# Shaping an antibody against a DUF1883 protein

The target is a bacterial DUF1883 domain-containing protein. The modelled site brings together its N-terminus, a nearby loop, and a glycine-rich loop and strand near its C-terminus.

Target sequence: MQHIHAREWLDAGNRVRVDCDHQCNVLVMDDHNYSLYRRGQSFRHFGGFFKRLPAVVSVPNGGNWNTVIDLGGGRANIRYAINYLN

Starting antibody Fv: VH: QVQLVESGGGVVRPGRSLRLSCAASGFTFSDYNMNWVRQAPGKGLEWVAYISSSFNVKYYRDSVKGRFTISRDDSKNTLYLQMNSLRTEDTAVYYCARDNLVITPDNFAYMVMDVWGLGTTVTVSS VL: DIVMTQSPLSLSVTPGEPASISCRSSQSLLKNKVYNLLDWYLQKPGHSPQLLIYLASNRFSGVPDRFSGSGSGTEYTLKISRVEAEDVGVYYCMQNLDIKDTFGQGTKLEIK

Every structure and binding outcome here is computed, and none comes from an experiment. Antibody residues carry VH or VL and are numbered sequentially along each chain. Each mutant is made from, and compared with, the template, meaning the best design so far.

## 1. VH Y110R

Problem: The starting antibody cannot be placed reliably on the target, so its contacts are unknown. What happens when VH Y110R trades a CDR-H3 aromatic ring for a positive charge?

Solution: Predicted affinity is lower. The mutant has no dependable placement either, so contacts cannot say why.

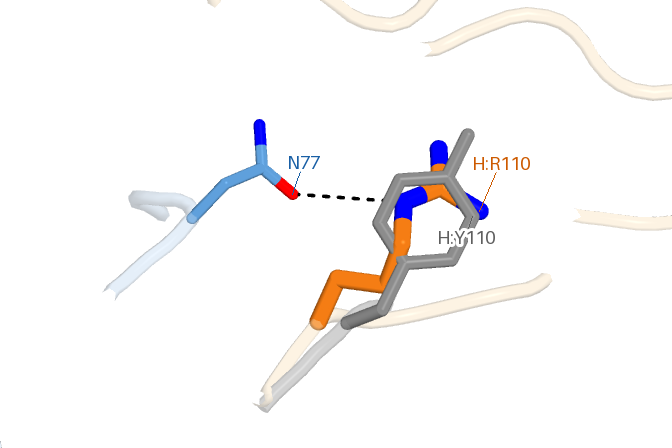
VH Y110R near target N77, with the old side chain gray, the new one orange and the target residue blue. Here and below, any dashes link polar atoms that lie close in one sampled model; a bond that most other predictions lack is treated as absent in the text.

## 2. VH F108G

Problem: VH F108G removes another CDR-H3 ring whose partners are unknown. How does flexible glycine fare?

Solution: The replacement is predicted to be harmful. Glycine may loosen the loop, but no trustworthy complex supports that idea.

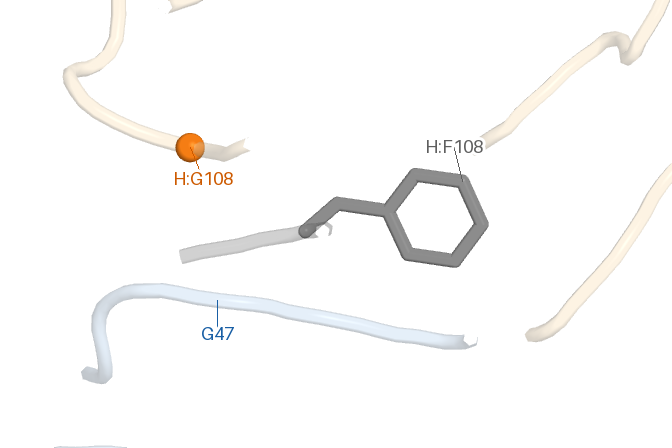
VH F108G with target G47, the old binder overlaid on the new pose.

## 3. VH Y110S

Problem: What does a small polar side chain, VH Y110S, do in place of the tyrosine?

Solution: It also lowers predicted affinity, and docking stays uncertain. Since arginine and serine both lose, the ring itself may be useful.

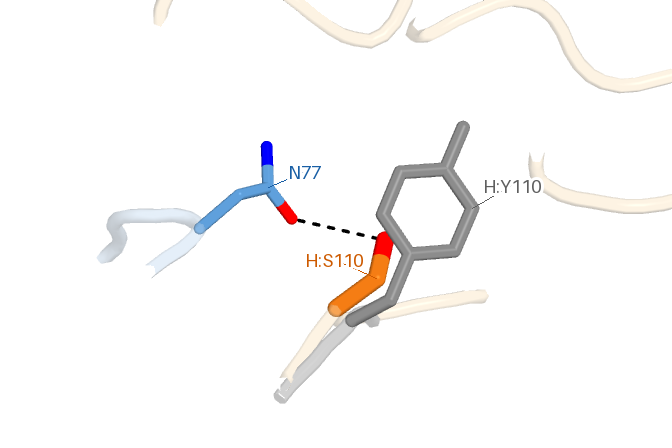
VH Y110S beside target N77.

## 4. VH D31N

Problem: VH D31N keeps the shape of a CDR-H1 residue with no established partner. Does removing its charge matter?

Solution: It is predicted to be harmful, for reasons the unsettled complex does not reveal.

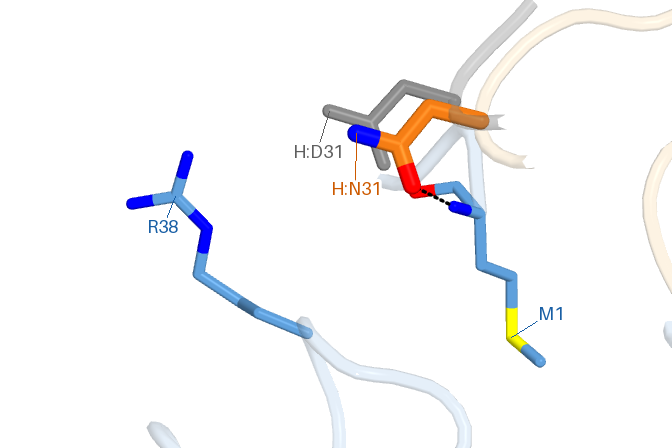
VH D31N with target M1 and R38.

## 5. VL K31G

Problem: VL K31G strips a long, positive side chain from CDR-L1, where contacts are also undefined. What follows?

Solution: Predicted affinity falls, again without a reliable structure to explain it.

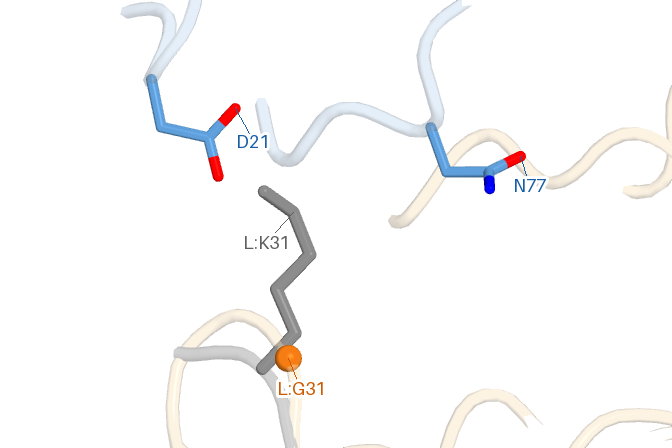
VL K31G with target D21 and N77.

## 6. VH N107G

Problem: VH N107G removes an amide from CDR-H3, still without known partners. How does the loop take it?

Solution: This replacement is predicted to be harmful. The binding mode remains unresolved, and the starting antibody is still the template.

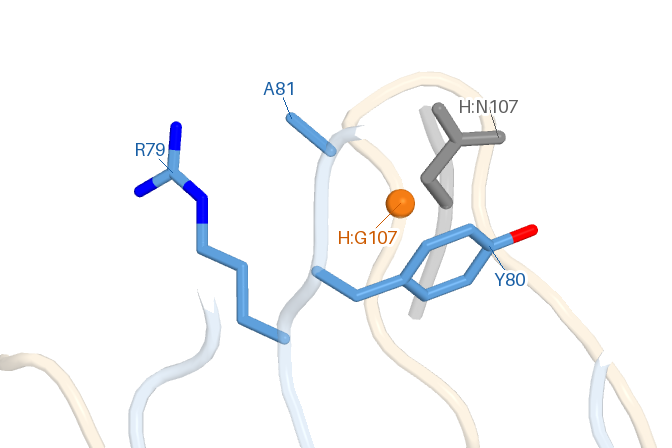
VH N107G with target R79, Y80 and A81.

## 7. VH M111W

Problem: VH M111W exchanges a flexible CDR-H3 methionine, its contacts unknown, for a broad indole ring. What does the bulk do?

Solution: Predicted affinity is far higher, and this mutant becomes the template. The antibody now settles into a defined position. VH W111 lies against target Q2 and R75 and hydrogen-bonds to the backbone of target A76, while its own backbone bonds to target N77. Tryptophan probably anchors the loop by offering a flat surface and a hydrogen-bond donor, both absent from methionine's side chain.

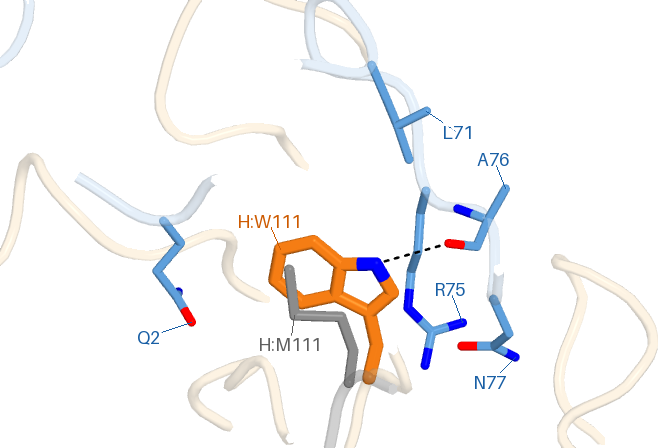
VH M111W among target Q2, L71, R75, A76 and N77.

## 8. VH D99N

Problem: In CDR-H3, VH D99 rests against target R75 and forms a salt bridge with it. Can the similarly shaped amide of VH D99N serve?

Solution: The change is predicted to be very harmful, and the defined docking disappears. Pairing with this arginine likely depends on the negative charge.

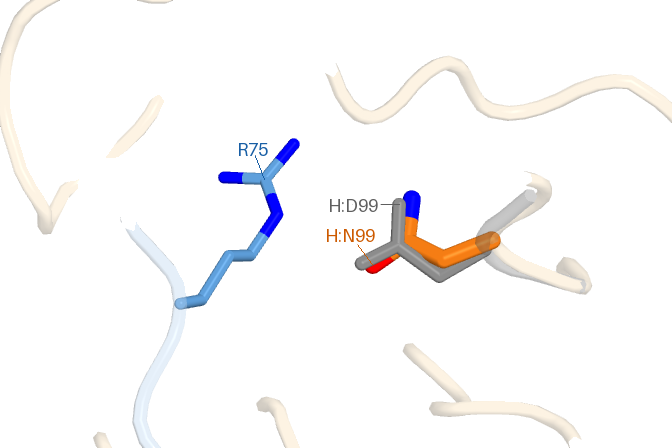
VH D99N with target R75, overlaid on the template's pose.

## 9. VH N107F

Problem: VH N107 touches target Y80, and their backbones share a hydrogen bond. What if VH N107F offers that tyrosine an aromatic neighbour?

Solution: Predicted affinity drops steeply, and no reliable complex emerges. The ring may disturb the backbone pairing.

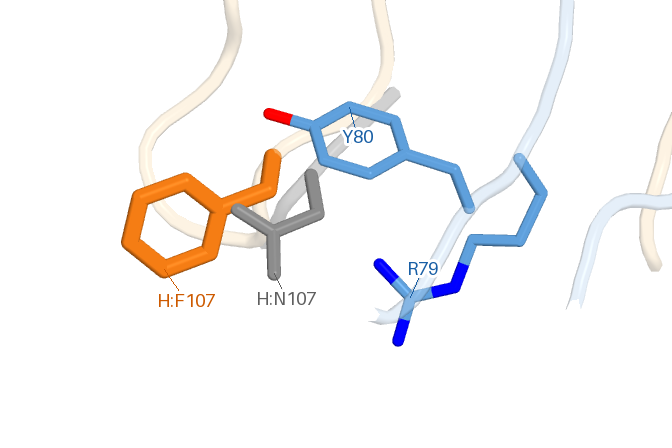
VH N107F with target R79 and Y80, overlaid on the template's pose.

## 10. VH A109V

Problem: VH A109 in CDR-H3 sits against target I4 and pairs backbones with target I78. How does the larger hydrophobic group of VH A109V suit this spot?

Solution: It is predicted to be strongly harmful, leaving the placement uncertain. Branched valine plausibly needs more room than the closely paired chains allow.

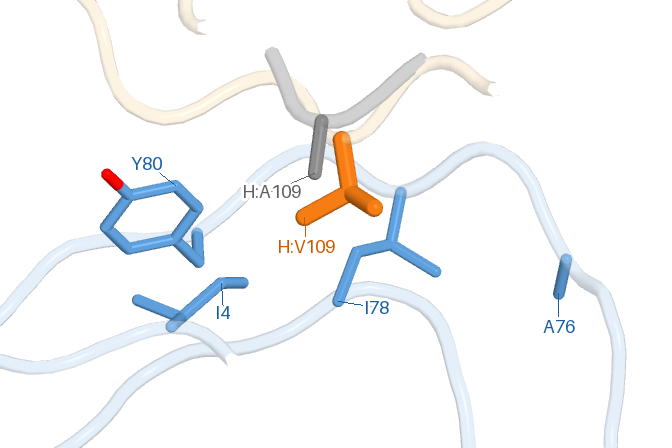
VH A109V with target I4, A76, I78 and Y80, overlaid on the template's pose.

## 11. VH N107W

Problem: VH N107W gives the position beside target Y80 a ring that can also donate a hydrogen bond. What is the effect?

Solution: Predicted affinity is far lower, with no settled docking. Glycine, phenylalanine and tryptophan all lose here, suggesting that asparagine's modest size and polarity suit the position.

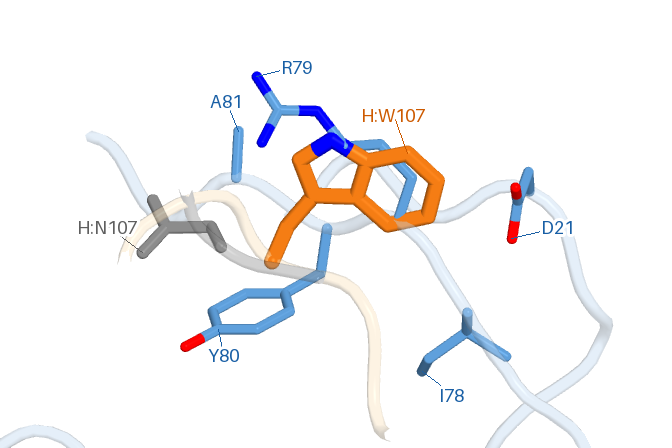
VH N107W with target D21 and I78 through A81, overlaid on the template's pose.

## 12. VL L37K

Problem: VL L37 in CDR-L1 only grazes target N77. What does VL L37K achieve by adding a charge?

Solution: The replacement is predicted to be very harmful, and the complex loses definition. So slight a contact hardly explains this; perhaps leucine supports the antibody's own loops.

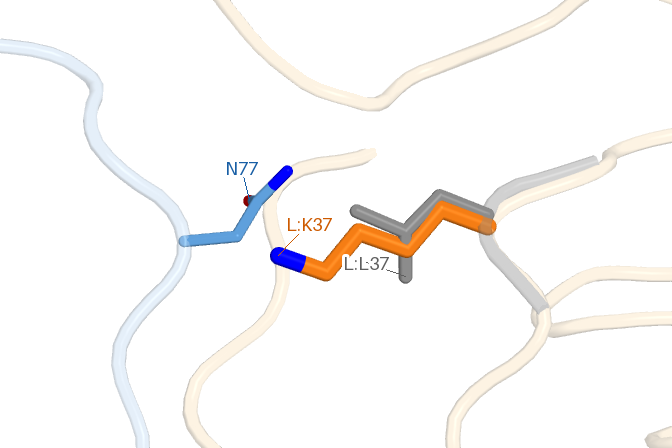
VL L37K beside target N77.

## 13. VH F55Q

Problem: VH F55 in CDR-H2 leans on target G72. What happens when VH F55Q swaps its ring for a polar amide?

Solution: The swap is predicted to be very helpful, and it joins VH M111W in the template. VH Q55 makes no lasting target contact, but VH N107 gains another hydrogen bond to target Y80. Removing the ring may let the antibody seat better, though the local contacts do not explain the gain.

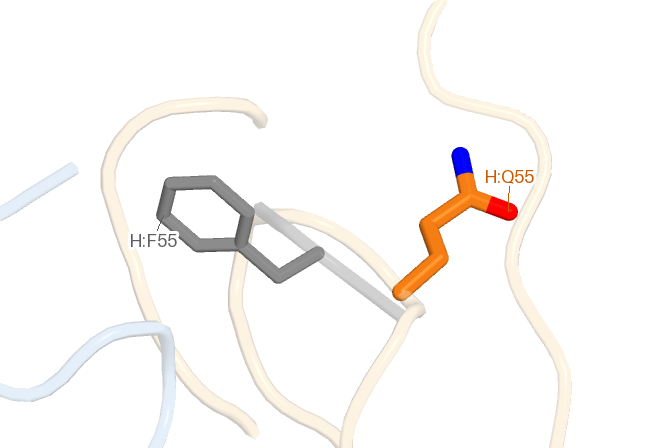
VH F55Q, the old binder overlaid on the new pose, with no target residue near enough to draw.

## 14. VL D101L

Problem: VL D101 in CDR-L3 also forms a salt bridge with target R75. Can the similarly sized, nonpolar side chain of VL D101L stand in?

Solution: Predicted affinity is much lower. Leucine only brushes target R75, and the antibody shifts: VH L101 leaves target Q2 and H3, and VH N107 loses its added bond to target Y80. The salt bridge seems to help orient the whole interface.

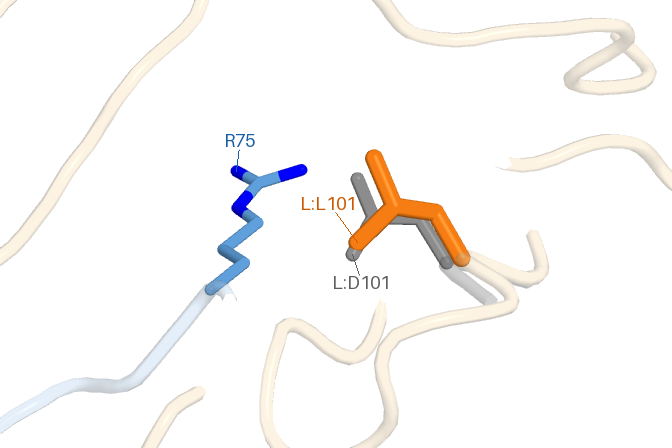
VL D101L with target R75, the old binder overlaid on the new pose.

## 15. VH N56D

Problem: VH N56 in CDR-H2 lightly contacts target G72 and G73. How does a negative charge, VH N56D, fare there?

Solution: It is predicted to be highly harmful, and docking becomes unreliable. The faint contacts give no clear reason, although backbone carbonyls in the target's glycine loop might repel a carboxylate.

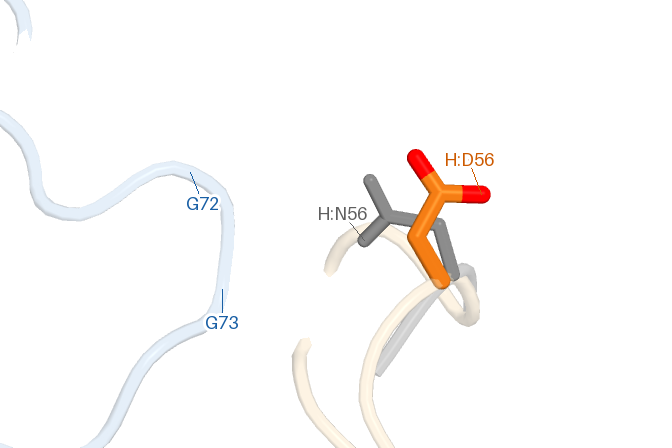
VH N56D with target G72 and G73, overlaid on the template's pose.

## What this target wants

The best design is VH M111W/F55Q, with far higher predicted affinity than the start and an interface modelled with moderate confidence.

Its sequence: VH: QVQLVESGGGVVRPGRSLRLSCAASGFTFSDYNMNWVRQAPGKGLEWVAYISSSQNVKYYRDSVKGRFTISRDDSKNTLYLQMNSLRTEDTAVYYCARDNLVITPDNFAYWVMDVWGLGTTVTVSS VL: DIVMTQSPLSLSVTPGEPASISCRSSQSLLKNKVYNLLDWYLQKPGHSPQLLIYLASNRFSGVPDRFSGSGSGTEYTLKISRVEAEDVGVYYCMQNLDIKDTFGQGTKLEIK

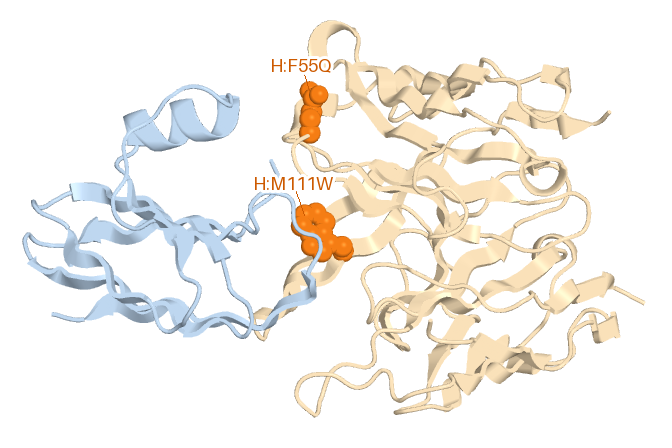
The whole final complex, target pale blue and antibody pale orange, with the VH M111W/F55Q side chains as orange spheres.

The predictions favor a CDR-H3 that runs along the target strand from A76 to Y80. Tryptophan at VH 111 appears to anchor it, while compact, polar VH N107 and small VH A109 pair with the strand's backbone. Aromatic side chains are preferred at VH 108 and 110: both meet target N77 in the final model, and VH F108 also covers target I78 and R79.

They also favor matched charges. Target R75 pairs with acids at both VH 99 and VL 101, and target D21 with VL K31. That salt bridge, and the hydrogen bond from VH D31 to the backbone of target M1, may account for the early losses at VL 31 and VH 31. Near the target's glycine loop, glutamine is preferred over phenylalanine at VH 55.

The predictions argue against neutralizing either partner of target R75, adding bulk at VH 107 or 109, and placing glycine at VH 107 or 108. They also disfavor lysine at VL 37 and aspartate at VH 56, where even lightly engaged positions do better with their original uncharged side chains.